Scientist: The target is a type II toxin-antitoxin system HicA family toxin from Bradyrhizobium.

Target sequence: MSQIDKLKDSFGDCRGTYRYRDFERLITAMGFAQLRAGKTGGSRRKFMHGMTKSMIFLDEPHDGEMRPAMVRRLQEQLENLGLL

Starting binder: SETVEEVFEILKGKTFEELEDLFDEVLEKLDDEDFYKFEDQIATLGREYSSDDESFQDFIAYALAFLIVYKEELEDQ

Colleague: All structures and outcomes here are computed from models, not measured.

Scientist: What does Leu30→Ile do in the binder's loop after helix 2?

Colleague: Leu30 has no known partners, since the starting design cannot be placed reliably on the target. The predicted effect is neutral. The mutant's placement is equally uncertain, so the starting design remains the incumbent.

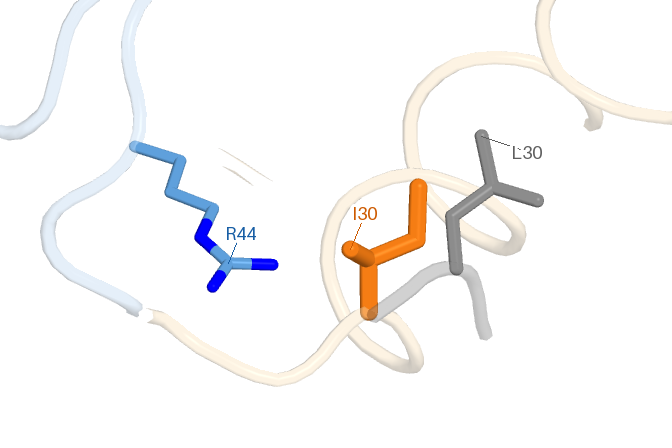
Leu30→Ile near target Arg44, with the old side chain gray, the new one orange and target residues blue. Only one of the repeated predictions is pictured each time, with dashes for its possible hydrogen bonds; the description keeps to bonds found in a majority of the models.

Scientist: And Glu2→Lys + Phe56→Asp, near the binder's N-terminus and in helix 4?

Colleague: Neither old residue has assignable contacts. The pair comes out ahead in the prediction and becomes the incumbent. A defined complex appears, with Asp56 against target Met48 and Lys2 making no lasting contact. That hints at Asp56, but neither substitution is tested alone.

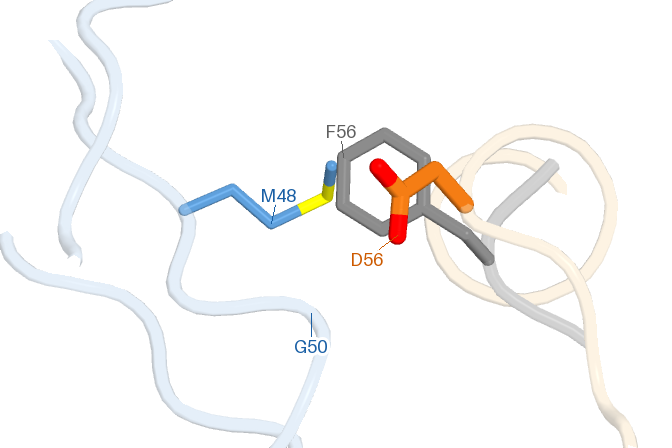
Phe56→Asp with target Met48 and Gly50.

Scientist: What about Leu30→Asp + Phe38→Ile + Gly46→Tyr?

Colleague: Leu30's backbone hydrogen-bonds to target Arg44. In helix 3, Phe38 rests on target Phe57 and Gly46 grazes target Lys53. This mutant is computed to be unfavorable, and its placement becomes uncertain. Lost aromatic packing or crowding by tyrosine could be responsible.

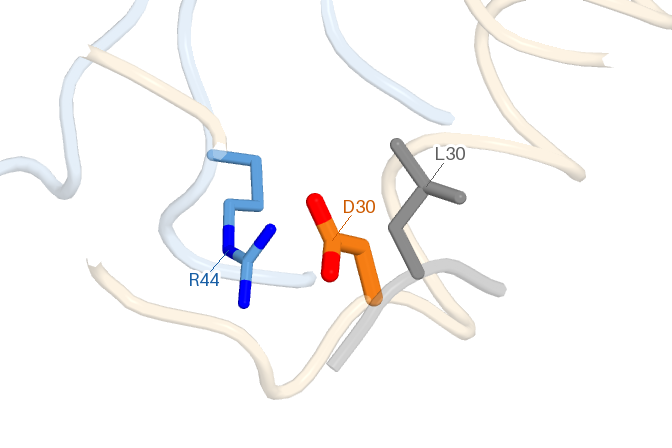
Leu30→Asp beside target Arg44.

Scientist: In helix 4, Phe59 lies against target Met48, Lys53 and Met55. How does Phe59→Leu fare?

Colleague: It comes out level in the prediction, so the incumbent stays. The smaller leucine loses target Met55 but keeps the other partners, while binder Glu39 picks up target Arg73.

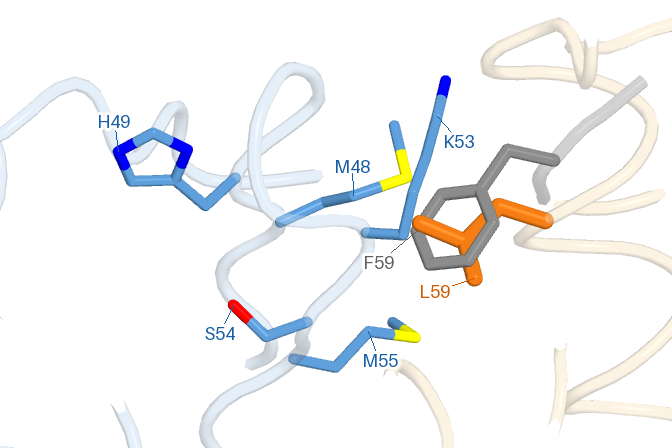
Phe59→Leu with target Met48, Lys53 and Met55.

Scientist: Glu17, in helix 2, touches target Arg36 and forms a backbone hydrogen bond with it. What about Glu17→Asp?

Colleague: The predicted effect is neutral, and it is not adopted. Asp17 and binder Glu20 gain salt bridges to that arginine, but binder Phe16 leaves target Met48, perhaps cancelling the benefit.

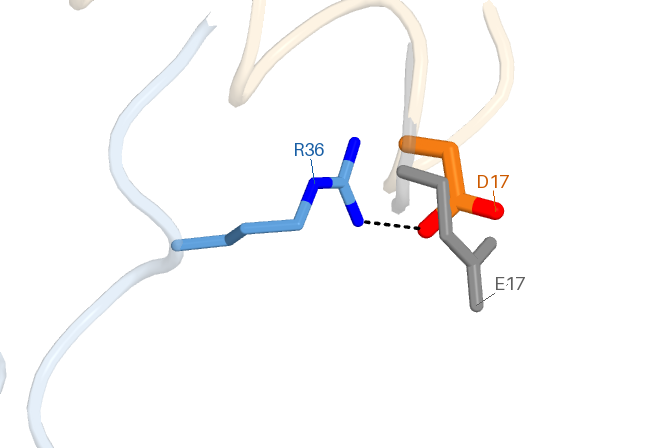
Glu17→Asp beside target Arg36.

Scientist: Suppose it comes in a group, Glu17→Asp + Phe35→Met + Ala43→Asn?

Colleague: Glu17 meets target Arg36 as before. In helix 3, Phe35 covers target Arg44 and Phe57, and Ala43 brushes target Leu81. The combination is computed to be favorable and becomes the incumbent. Asp17 forms its salt bridge, Met35 keeps the same partners, and Asn43 hydrogen-bonds to the backbone of target Met55. Since Asp17 alone changes little, the helix 3 pair probably contributes, perhaps through the amide anchoring that strand.

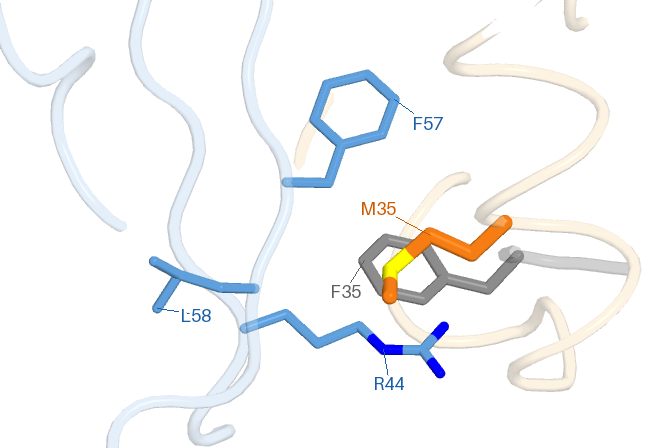
Phe35→Met with target Arg44, Phe57 and Leu58.

Scientist: Phe23, in helix 2, sits against target Lys46, Met55 and Phe57. What happens with Phe23→Asp?

Colleague: The predicted effect is strongly negative, and no reliable complex remains. A short, charged side chain probably cannot replace a ring on this largely nonpolar patch.

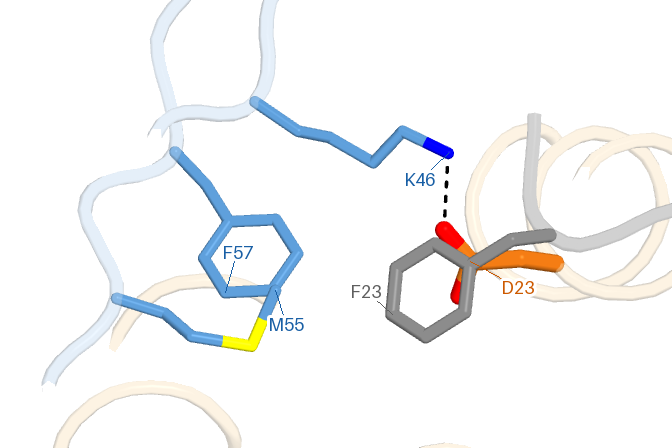
Phe23→Asp with target Lys46, Met55 and Phe57.

Scientist: And Asn43→Trp + Gly46→Gln + Asp56→Tyr?

Colleague: Asn43 bonds to target Met55's backbone, Gly46 skims target Thr52 and Lys53, and Asp56 touches target Met48 while pairing with that lysine. The mutant comes out far behind in the prediction, with no dependable placement. Every side chain grows, so crowding is plausible, as is the loss of polar contacts.

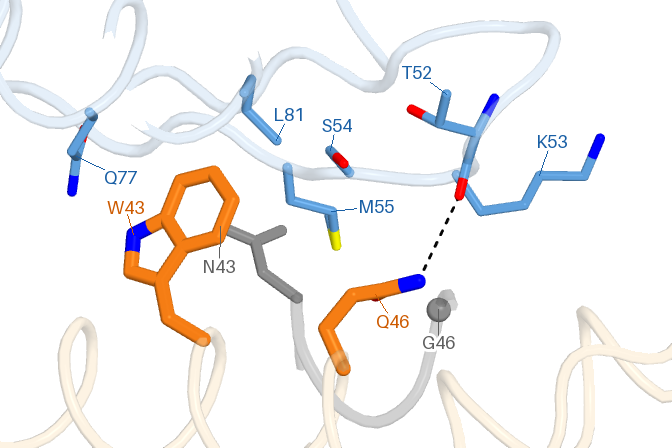
Asn43→Trp + Gly46→Gln near target Thr52, Lys53, Met55 and Leu81.

Scientist: What of Glu20→Asp + Leu27→Met + Asn43→Leu?

Colleague: In helix 2, Glu20 holds target Arg36 by a salt bridge and a hydrogen bond to its backbone, while Leu27 contacts target Arg44, Lys46 and Phe57. Asn43 still anchors target Met55. The result is computed to be highly unfavorable. Met27 keeps its partners and Asp20 adds a salt bridge to target Lys46, but Asp20 and Leu43 both lose their bonds to the target backbone. Those bonds may matter more than extra charge pairing.

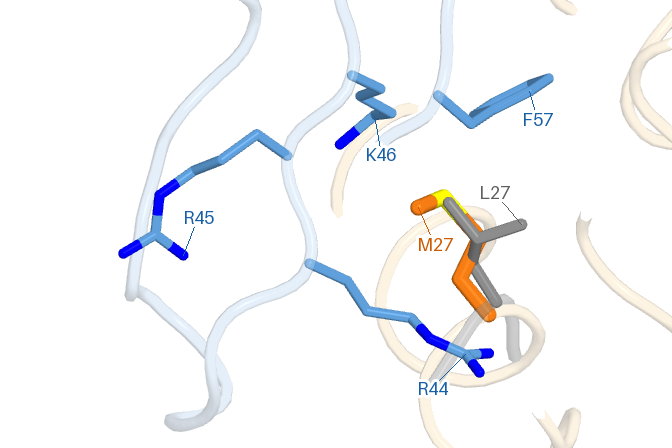
Leu27→Met with target Arg44, Lys46 and Phe57.

Scientist: How about Glu20→Phe + Leu30→Ile + Arg47→Gln?

Colleague: Glu20 grips target Arg36, Leu30's backbone bonds to target Arg44, and Arg47 in helix 3 hardly reaches target Leu81. Here the predicted effect is negative. Ile30 retains its bond and Gln47 has no stable partner. Phe20 lies on target Leu35 and Arg36 but cannot supply the acid's polar contacts, a likely cost.

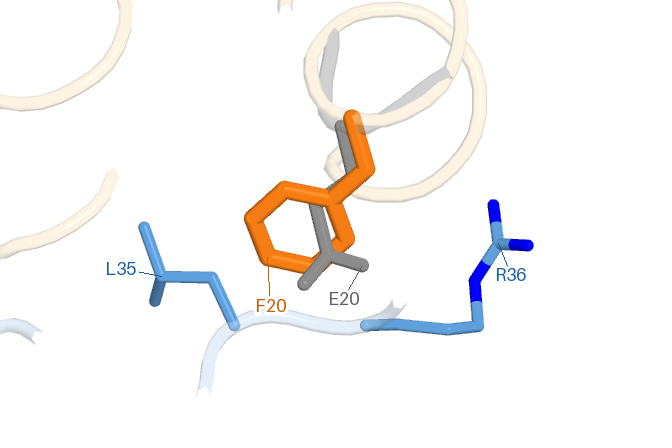
Glu20→Phe with target Leu35 and Arg36.

Scientist: Asp24, in helix 2, hydrogen-bonds to target Thr40 and the Gly38 backbone, and forms a salt bridge with target Lys46. What does Asp24→Ala do?

Colleague: It comes out far ahead in the prediction and is the new incumbent. Ala24 only grazes the target, while binder Glu28 takes over the bond to target Gly38 and binder Phe16 regains target Met48. The contacts don't fully explain the gain. Perhaps aspartate crowds the target loop, or stripping water from its charge costs more than its bonds repay.

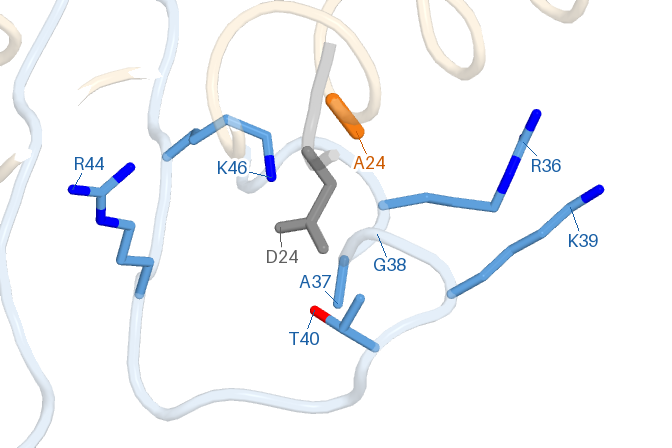
Asp24→Ala near target Gly38, Thr40 and Lys46.

Scientist: Then Glu20→Lys + Glu28→Leu + Phe59→Leu?

Colleague: Glu20 pairs with target Arg36, Glu28 in helix 2 hydrogen-bonds to target Gly38 and Thr40, and Phe59 spans target Met48 and Lys53 through Met55. The predicted effect is strongly negative, leaving no trustworthy placement. Lysine probably repels the arginine, and Leu28's side chain cannot hydrogen-bond, though the causes aren't separable.

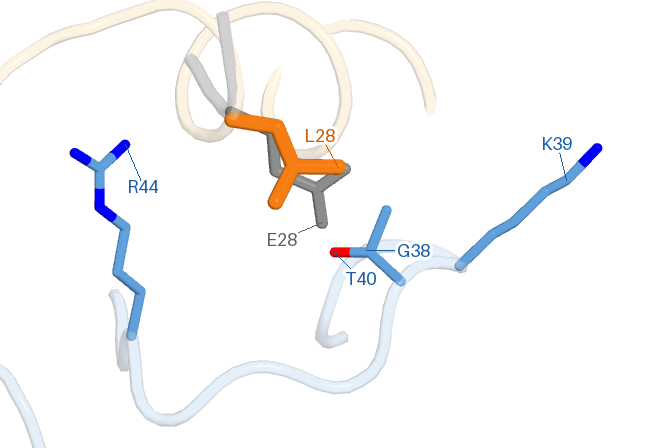
Glu28→Leu, overlaid on the incumbent's pose, with target Gly38, Thr40 and Arg44.

Scientist: What about Tyr36→Leu + Asn43→Met, both in helix 3?

Colleague: Tyr36 leans on target Phe57 and Arg73, hydrogen-bonding to the latter. Asn43 touches target Ser54 and Leu81 besides its bond to target Met55. This pair is computed to be very unfavorable. Leu36 scarcely reaches its partners, and Met43 contacts target Gln77 and Leu81 instead of the strand. Nonpolar replacements seem unable to make up for the hydrogen bonds.

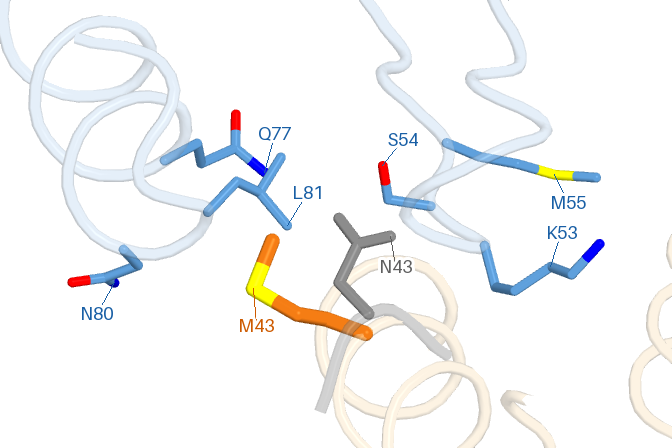
Asn43→Met with target Ser54, Met55, Gln77 and Leu81.

Scientist: And Glu28→Asp + Asp31→Ser + Asp53→Leu?

Colleague: Glu28 bonds to target Gly38 and Thr40. In the binder's loops, Asp31 brushes target Arg44 and Asp53 has no steady partner. The predicted effect is positive, making this the incumbent. Asp28 hydrogen-bonds to target Thr40's side chain and the backbones of Thr40 and Gly41, while Ser31 stays peripheral. Binder Leu53 takes over packing and a backbone bond to target Lys53 from binder Glu54. The shorter acid may fit the target loop better, but credit can't be assigned.

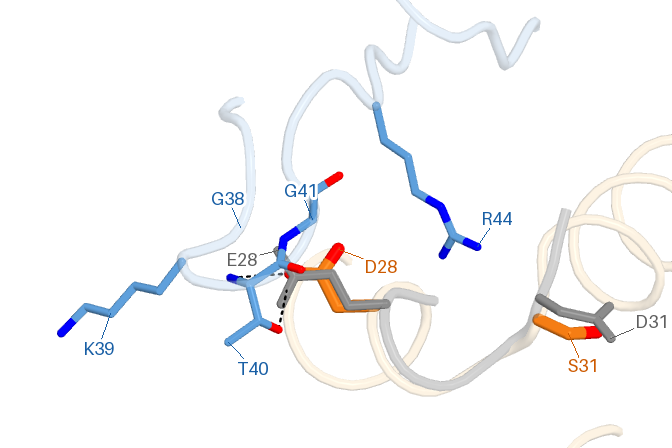
Glu28→Asp + Asp31→Ser near target Thr40, Gly41 and Arg44.

Scientist: How does Ser50→Ala + Phe59→Leu compare?

Colleague: Ser50, in helix 3, touches target Lys53, and Phe59 covers target Met48 and Lys53 through Met55. The mutant falls far behind in the prediction. Ala50 keeps its contact, but Leu59 loses target Ser54 and Met55, and binder Asp28 loses its hydrogen bonds. Leucine is tolerated in an earlier incumbent, so either Ala50 contributes or this interface depends more on the ring.

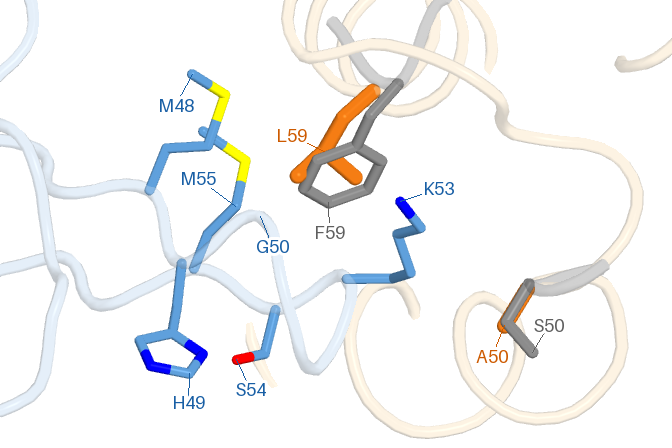
Ser50→Ala + Phe59→Leu with target Met48, Lys53, Ser54 and Met55.

Scientist: What about Leu30→Phe + Asp32→Ala + Asn43→Asp?

Colleague: Leu30's backbone and Asp32's acid, in helix 3, both engage target Arg44, although Asp32 also sits near the like-charged target Asp59. Asn43 holds target Met55's backbone. The predicted effect is large and negative. Phe30 keeps its bond, Ala32 loses the salt bridge, and Asp43 retains only target Leu81. Aspartate lacks asparagine's hydrogen-bond donor, which may explain losing the strand.

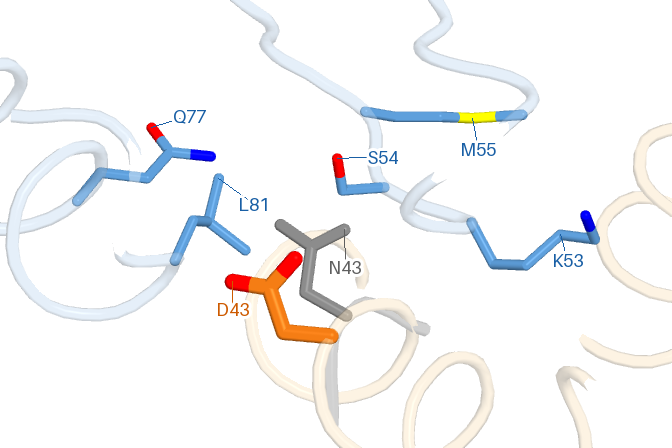
Asn43→Asp with target Ser54, Met55 and Leu81.

Scientist: And Lys29→Leu + Tyr36→Leu + Phe59→Leu?

Colleague: Lys29, in helix 2, has no lasting target contact. Tyr36 rests on target Phe57 and Arg73, and Phe59 on target Met48 and Lys53 through Met55. This is computed to be strongly unfavorable. Leu29 remains unengaged, Leu36 loses target Phe57, Leu59 loses target Ser54 and Met55, and binder Asp28's hydrogen bonds disappear. Shrinking both aromatics may let the binder shift.

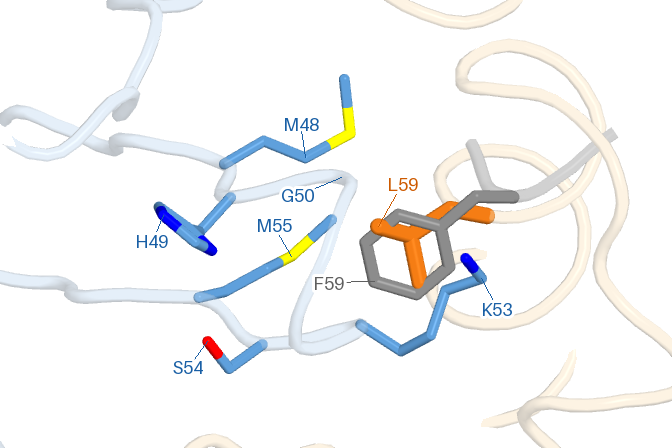
Phe59→Leu with target Met48, Lys53, Ser54 and Met55.

Scientist: Which design is best overall?

Colleague: The incumbent carrying Glu2→Lys + Glu17→Asp + Asp24→Ala + Glu28→Asp + Asp31→Ser + Phe35→Met + Ala43→Asn + Asp53→Leu + Phe56→Asp. It comes out far ahead of the start in the prediction, with a confidently modeled interface.

Final binder: SKTVEEVFEILKGKTFDELEDLFAEVLDKLSDEDMYKFEDQINTLGREYSSDLESDQDFIAYALAFLIVYKEELEDQ

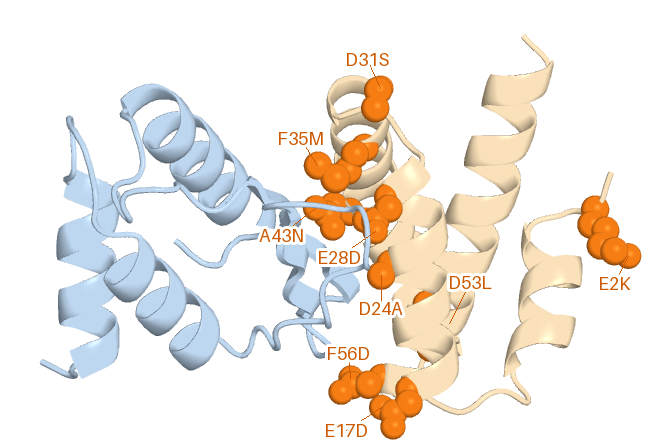
The final complex, with the target pale blue, the binder pale orange and side chains differing from the start as orange spheres.

Scientist: So what does this target want from a binder?

Colleague: The predictions favor nonpolar cover over target Met48, Met55 and Phe57, supplied by binder Phe16, Phe23, Leu27, Met35, Tyr36, Phe38 and Phe59. Around that, they favor binder acids at 17, 20 and 21 for target Arg36, at 32 for target Arg44, and at 39 for target Arg73. Binder Asp28 suits the target's Thr40 loop, Asn43 suits its Met55 backbone, and position 24 does better as a small, uncharged alanine.

The clearest thing to avoid is an acid in place of binder Phe23. Mutants replacing Glu20, Tyr36 or Asn43 also fall behind, as do those shrinking Phe59 in later incumbents, but all carry other substitutions, so those warnings are less certain.